# Side-chain replacements in a minibinder for a DUF6265 family protein

The target was a DUF6265 family protein from uncultured Shewanella sp.

Target sequence: MSLYSLHFSLFLFSLVVTEALAATPCHSLTSVSWLNGHWQYQGDGQKVRESWWAVSENTMEGEGQTRTTSNERVSAETLRIVAMSNMVFYLAKVDSNLLPIAFKLIDCESNRLVFENKEHDFPQTIIYQLVDDNHIHVKVLGKDNTQLIMDYIRQ

Starting binder: QDLREQKLDLEWLYAYIAFLVPDIDPNVISEIPFDSLEEYEKVVQEILAAPSEEAKAEIVRRVIEEKRQ

Co-folded model of the target and the binder:
Amino acid sequence: MSLYSLHFSLFLFSLVVTEALAATPCHSLTSVSWLNGHWQYQGDGQKVRESWWAVSENTMEGEGQTRTTSNERVSAETLRIVAMSNMVFYLAKVDSNLLPIAFKLIDCESNRLVFENKEHDFPQTIIYQLVDDNHIHVKVLGKDNTQLIMDYIRQ
Amino acid sequence: QDLREQKLDLEWLYAYIAFLVPDIDPNVISEIPFDSLEEYEKVVQEILAAPSEEAKAEIVRRVIEEKRQ
Repeated sequence: MSLYSLHFSLFLFSLVVTEALAATPCHSLTSVSWLNGHWQYQGDGQKVRESWWAVSENTMEGEGQTRTTSNERVSAETLRIVAMSNMVFYLAKVDSNLLPIAFKLIDCESNRLVFENKEHDFPQTIIYQLVDDNHIHVKVLGKDNTQLIMDYIRQ
Repeated sequence: QDLREQKLDLEWLYAYIAFLVPDIDPNVISEIPFDSLEEYEKVVQEILAAPSEEAKAEIVRRVIEEKRQ
């Protein structure tokens, strides 16, 4: 009968499984891993490519490329997402700048990431919303409610 | 309050090094006990001047080892 009581305690232990219903913590790259892959948006006279890949448990690397529809103008970014000290940072470096710009992950859910740097004019906020496995809705917000919206399609 | 502000400031500073030196685990970088902002800035300038990704990683590893002594 004591072994049967132990099995009843295991049933109560099943209530701890409710932690699996909680949002993924914003402390690691686990919540960010769905960005991995190759993404493309075409619109507004531009073609944008963004790619991500894991390098280690705590580092993702990426690159961004924008060109006109005439294919004559290219801008490029070196991208990183790093997890450290239970925080996650998004970093972007354009070739014309000496230094990258960093954004902190301030909100995350299983299908939504918000990166923010309030000290920057544009962008200040980068939002990735996973619509489905092959579609991310990206919103980039600046000072004074300026915004850019891109629907990324997995390639 | 000051400790919270110092921690937030330090994390941004460490994130910058983590960007510059992706070959080293960011959590290892965040544990470097810089004695001052002046020391941090000197290390960053040395990293920026380094000729390769390998050289940048070597600078960080050296700093870590020096701090363990």

All structures and binding outcomes here were predicted, with no measured affinities behind them.

1. The first replacement was W to L at binder position 12, in helix 1, where tryptophan lay against target F89, A102, F103 and K104. The design was expected to be a much stronger binder and became the parent. Leucine kept these contacts except F103, suggesting that a smaller hydrophobic group fitted this patch more comfortably.

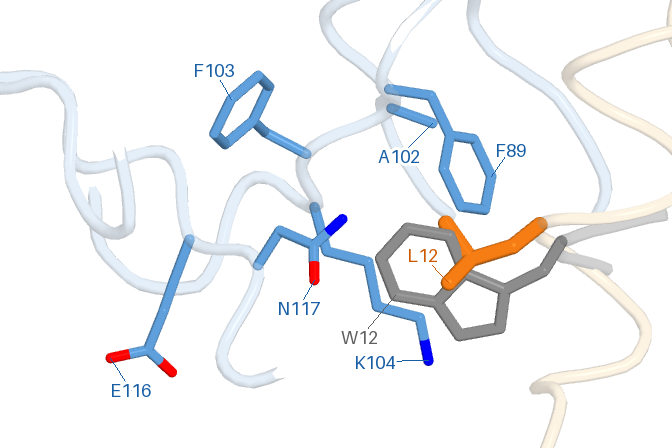
W to L at position 12 near target F89, A102, F103 and K104, with the old side chain gray, the new orange and target residues blue. In every panel, a dashed line is a polar contact in that particular model; some don't hold up in repeat predictions, and the text doesn't count them.

2. Binder E11, in helix 1, touched target M87 and F89. Replacing E with M was computed to be roughly neutral, and the parent stayed. Methionine also reached target M84, but the extra hydrophobic contact brought no evident gain.

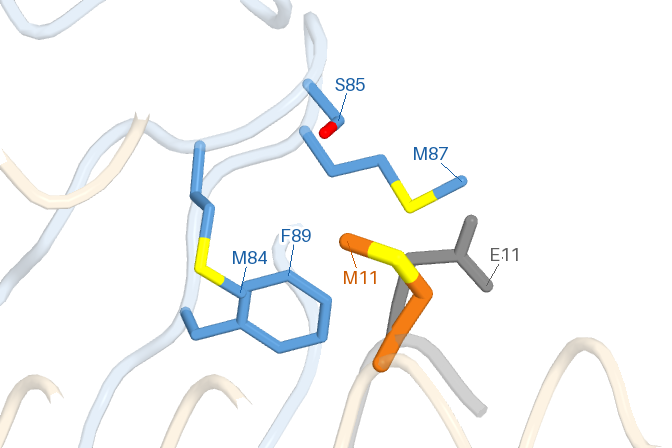
E to M at position 11 beside target M84, M87 and F89.

3. P to F at position 22 replaced a loop proline resting on target R80. This was computed to be highly unfavorable and was dropped. No reliable binding arrangement emerged; perhaps the loop needed proline's rigidity or lacked room for phenylalanine.

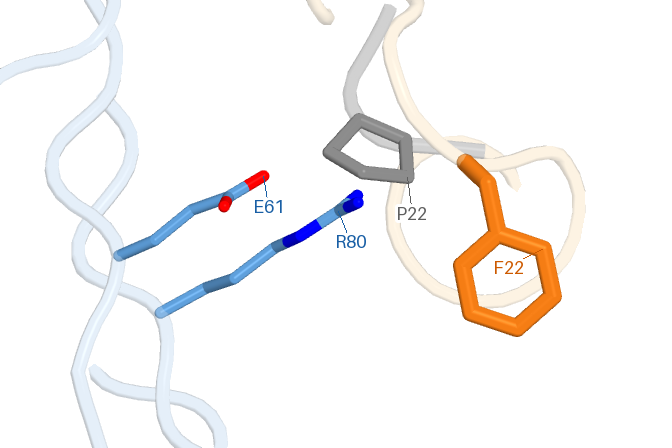
P to F at position 22 with target E61 and R80.

4. F to I at position 19 altered a helix 1 residue that contacted target T78, R80, L91, K93 and P100 and hydrogen-bonded to R80 through its backbone. A much weaker binder was expected, so the parent stood. The complex could not be modelled confidently. Short, branched isoleucine probably could not cover the same surface as a flat ring.

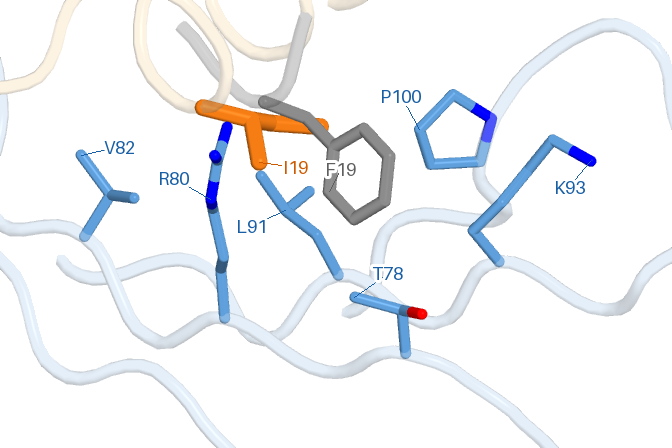
F to I at position 19 among target T78, R80, L91, K93 and P100.

5. F to E at position 19 came with P to W at position 26, whose helix 2 proline met target N58, V82 and M84. The pair was computed to be very unfavorable and was discarded. Its placement on the target was uncertain. Either a charge in the ring's site or bulk at position 26 could have been responsible.

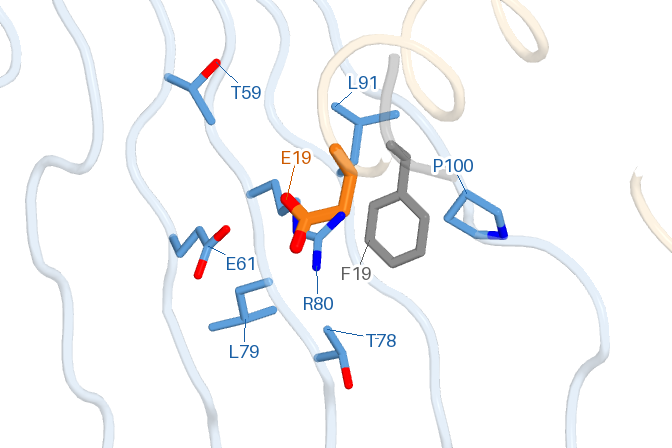
F to E at position 19, overlaid on the parent's pose, near target T78, R80, L91 and P100.

6. Helix 3 received V to I at position 44 and L to P at position 48. Valine had grazed target L99, while leucine touched L98 and L99. The design was expected to bind more weakly and was set aside. Neither new residue held a contact. Proline may have distorted the helix, though its effect was not isolated.

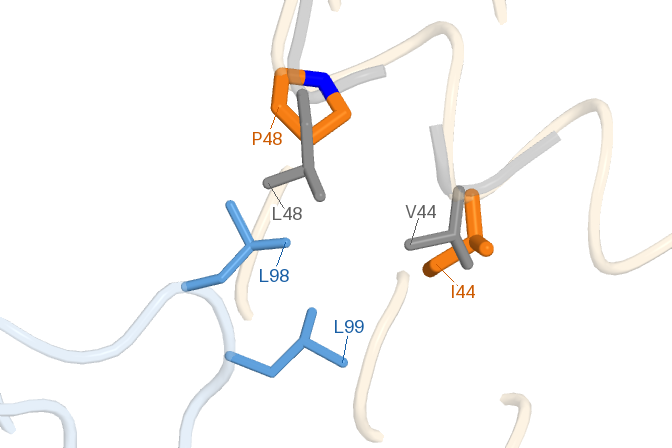
V to I at position 44 and L to P at position 48 beside target L98 and L99.

7. V to R at position 44 revisited that light contact with target L99. It was computed to be unfavorable and was not kept. Arginine found no stable partner, and although binder Y16 gained L99, binder E11 and L12 lost target F89. As with isoleucine, a larger side chain may have fitted poorly here.

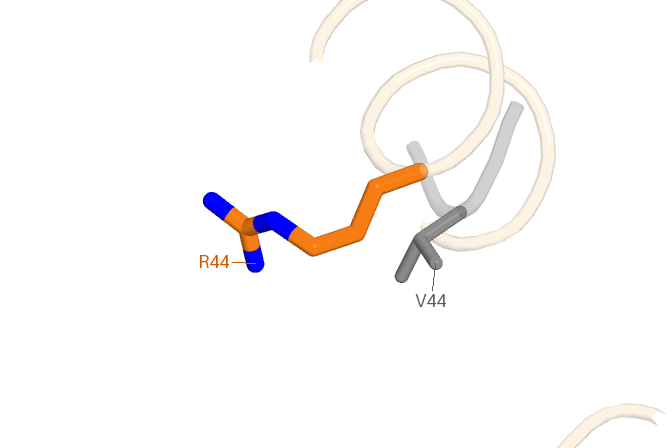
V to R at position 44, with the parent overlaid on the new pose.

8. Binder Y16, in helix 1, lay against target P100, I101 and A102. With Y to Q at this position, the design was expected to be a stronger binder and became the parent. Glutamine still touched P100 and hydrogen-bonded to its backbone, probably satisfying an exposed polar group. Binder E11 also gained a salt bridge to target K104, and binder A15 reached target L91.

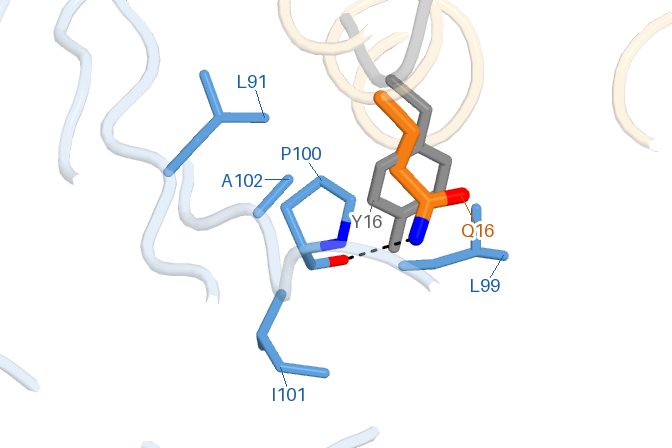
Y to Q at position 16 near target P100, I101 and A102.

9. Y to L at position 14 (helix 1) accompanied N to Q at position 27 (helix 2). Both old residues touched target M84, and asparagine hydrogen-bonded to the target's S85 backbone. Computed to be favorable, this design became the parent. Glutamine preserved both interactions, leucine only brushed M84, and binder A15 gained M84, while binder F19 lost its backbone hydrogen bond. Less bulk may have let helix 1 settle, but neither replacement was tested alone.

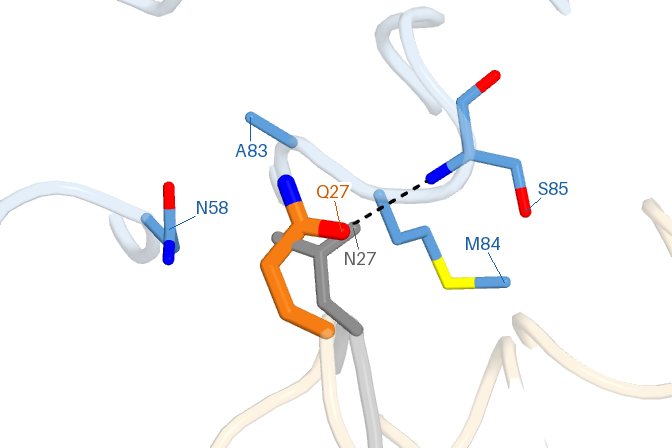
N to Q at position 27 beside target N58, M84 and S85.

10. F to L at position 19 again removed the ring contacting target T78, R80, L91, K93 and P100. Weaker binding was expected, and the parent remained. Leucine missed T78, and despite gains elsewhere, binder A15 lost target M84 and L91. Hydrophobicity alone apparently could not substitute for the ring's shape.

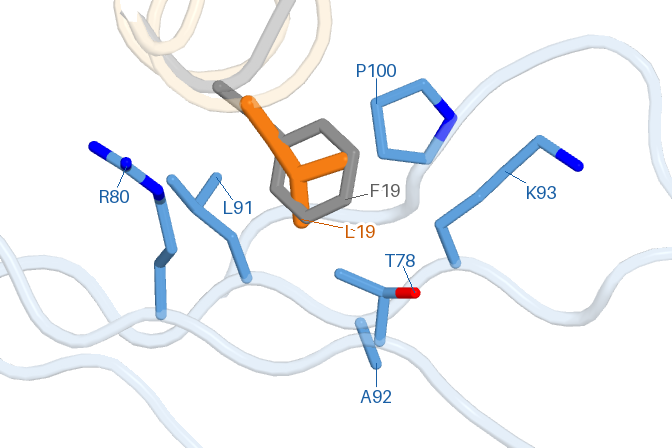
F to L at position 19 among target T78, R80, L91, K93 and P100.

11. This design combined E to R at position 5, L to A at position 14 and A to V at position 18. Loop residue E5 had no lasting contact; the other two, in helix 1, skimmed target M84. It was expected to be a far weaker binder and was abandoned. The binder sat differently, with A14 touching target L99 and V18 grazing it. Reshaping this helix face may have disrupted the original fit.

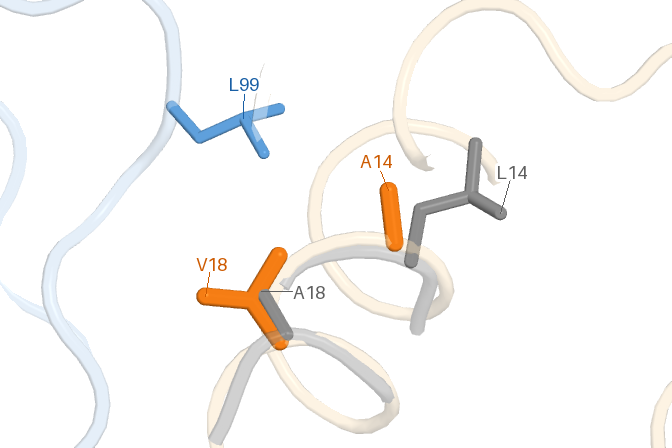
L to A at position 14 and A to V at position 18 near target L99, with the parent overlaid on the new pose.

12. D to T at position 2 joined E to D at position 11 and S to G at position 30. Loop residue D2 had no steady partner, E11 touched target F89, and S30, in helix 2, touched target M84. The combination was computed to be favorable and became the parent. T2 remained unengaged and D11 kept F89, while D11 and the G30 backbone both hydrogen-bonded to target S85. Binder Q27 moved from target M84 and S85 to N58. Shorter residues may have allowed a closer approach to S85, though individual credit was unclear.

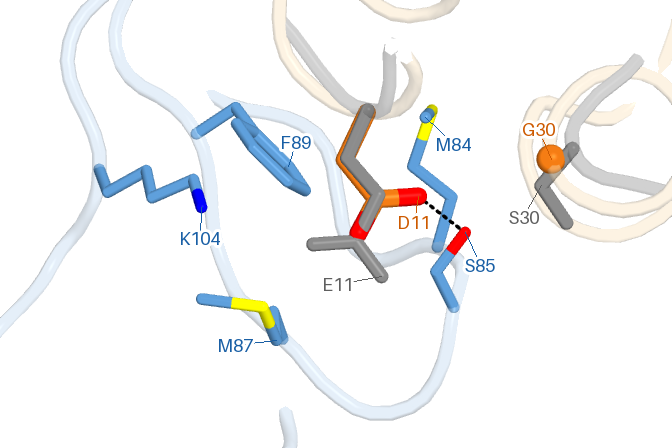
E to D at position 11 and S to G at position 30 around target M84, S85 and F89.

13. E to D at position 53 and K to L at position 67 changed helix 4 residues outside the interface. Predicted binding hardly moved, so the parent stayed. Neither new side chain engaged the target.

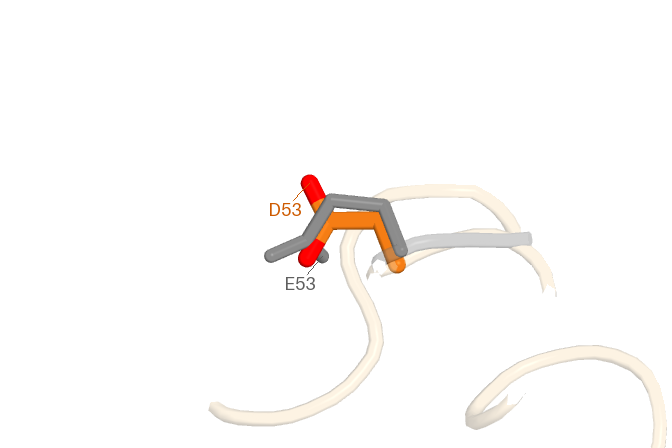
E to D at position 53, with no target residue nearby.

14. Q to E at position 45 altered a helix 3 residue without a steady target contact. It was computed to be about neutral and was not adopted. Glutamate was equally unengaged, and neighboring V44 lost target L99 at little apparent cost.

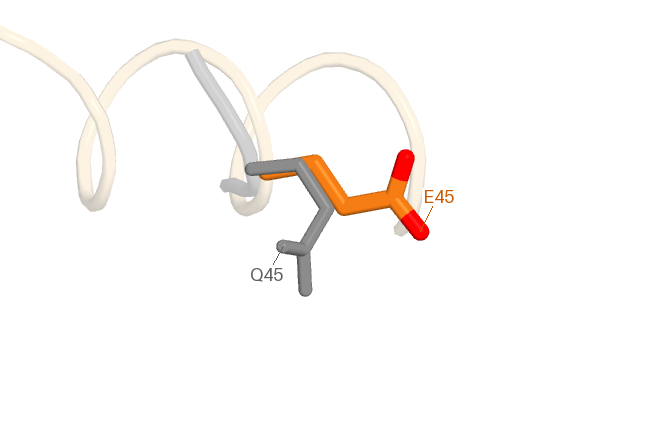
Q to E at position 45, with no target residue nearby.

15. L to Y was introduced at both position 8 (loop) and position 37 (helix 3), neither of which held a target contact. Similar binding was expected, and the parent was retained. Neither tyrosine settled against the target.

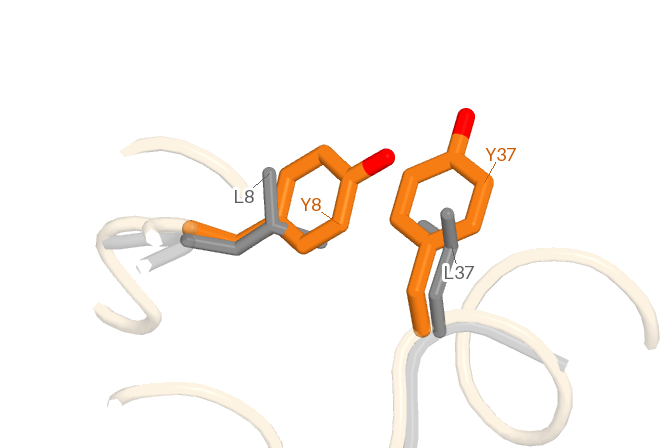
L to Y at positions 8 and 37, with no target residue nearby.

16. Helix 1 received A to E at position 18 and L to M at position 20. Alanine had brushed target V82 and M84, and leucine touched target L99. The pair was computed to be unfavorable and was dropped. E18 touched V82 and formed a salt bridge with target R80, while M20 kept L99. However, binder A15 lost target M84, and binder D25 and P26 lost target N58, possibly outweighing the new charge pair.

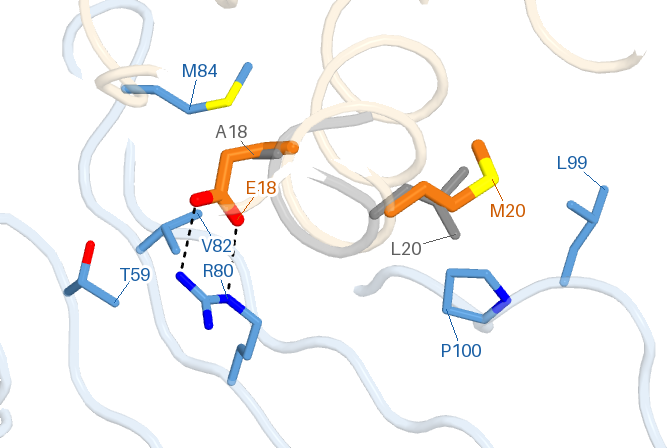
A to E at position 18 and L to M at position 20 near target R80, V82 and L99.

17. K to S at position 7, F to W at position 19 and P to S at position 22 came together. Loop residue K7 lacked contacts, F19 filled its site around target L91, and P22 grazed target R80. A weaker binder was expected, leaving the parent in place. Tryptophan kept phenylalanine's contacts and added target L79, S7 brushed target E119, and S22 held none. Binder A15 lost target M84 and L91, and binder Q16 lost its packing against P100. The larger ring may have lifted the helix, or losing proline may have loosened the loop.

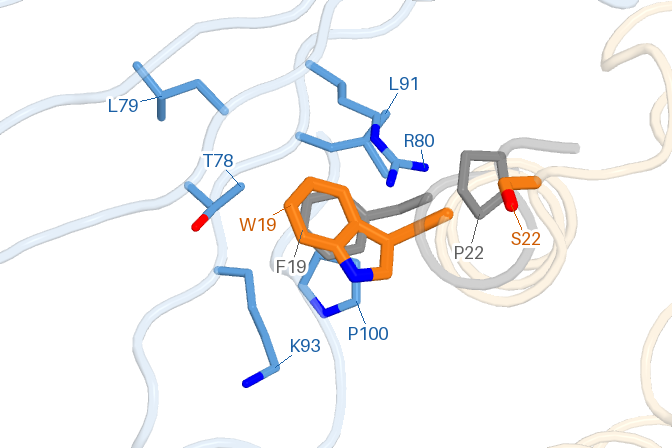
F to W at position 19 and P to S at position 22 near target T78, L79, R80 and L91.

18. R to E at position 4 reversed the charge of a loop residue with no steady target contact. The effect was computed to be negligible, and the parent stayed. Glutamate found no partner, and contacts lost by binder L12 and A15 made little apparent difference.

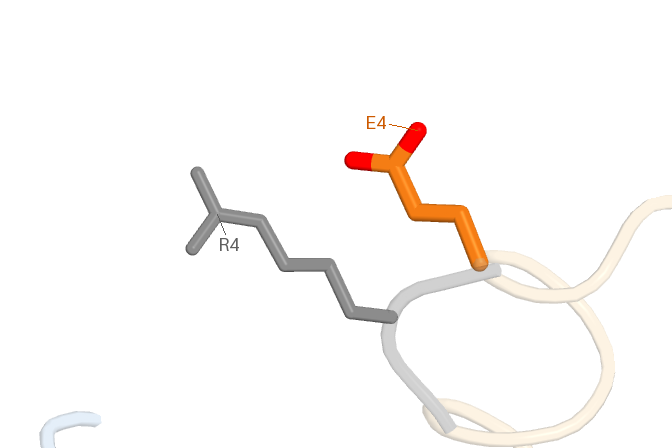
R to E at position 4, with the parent overlaid on the new pose.

Design 12, which also carried the replacements from designs 1, 8 and 9, was the best overall. It had a confidently modelled interface and was expected to be a much stronger binder than the start.

Final binder: QTLREQKLDLDLLLAQIAFLVPDIDPQVIGEIPFDSLEEYEKVVQEILAAPSEEAKAEIVRRVIEEKRQ

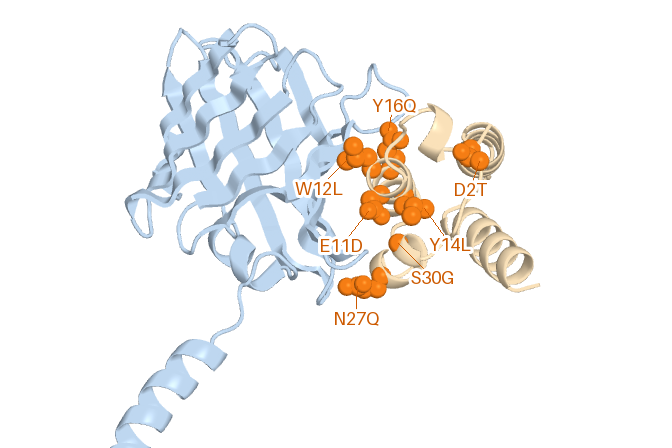
The final complex, with the target pale blue, the binder pale orange and side chains differing from the start as orange spheres.

The predictions favored a binder whose helix 1 covered the target's strands around F89 and L91 with well-sized hydrophobic groups: leucine at position 12, alanine at 15 and phenylalanine at 19. Polar contacts surrounded these, with binder Q16 bonding to the target's P100 backbone, D9 pairing with target K104, D11 and G30 bonding to target S85, and D25 and Q27 to target N58. Binder P26 met target V82 and M84, while L20, V44 and L48 supplied hydrophobic contact with target L98 and L99.

The predictions disfavored every tested substitute for binder F19, as well as phenylalanine at 22 and arginine at 44. Larger residues at 18, tryptophan at 26 and proline at 48 also warranted caution, although they appeared only in combinations. Designs that changed only positions outside the interface offered no predicted gain.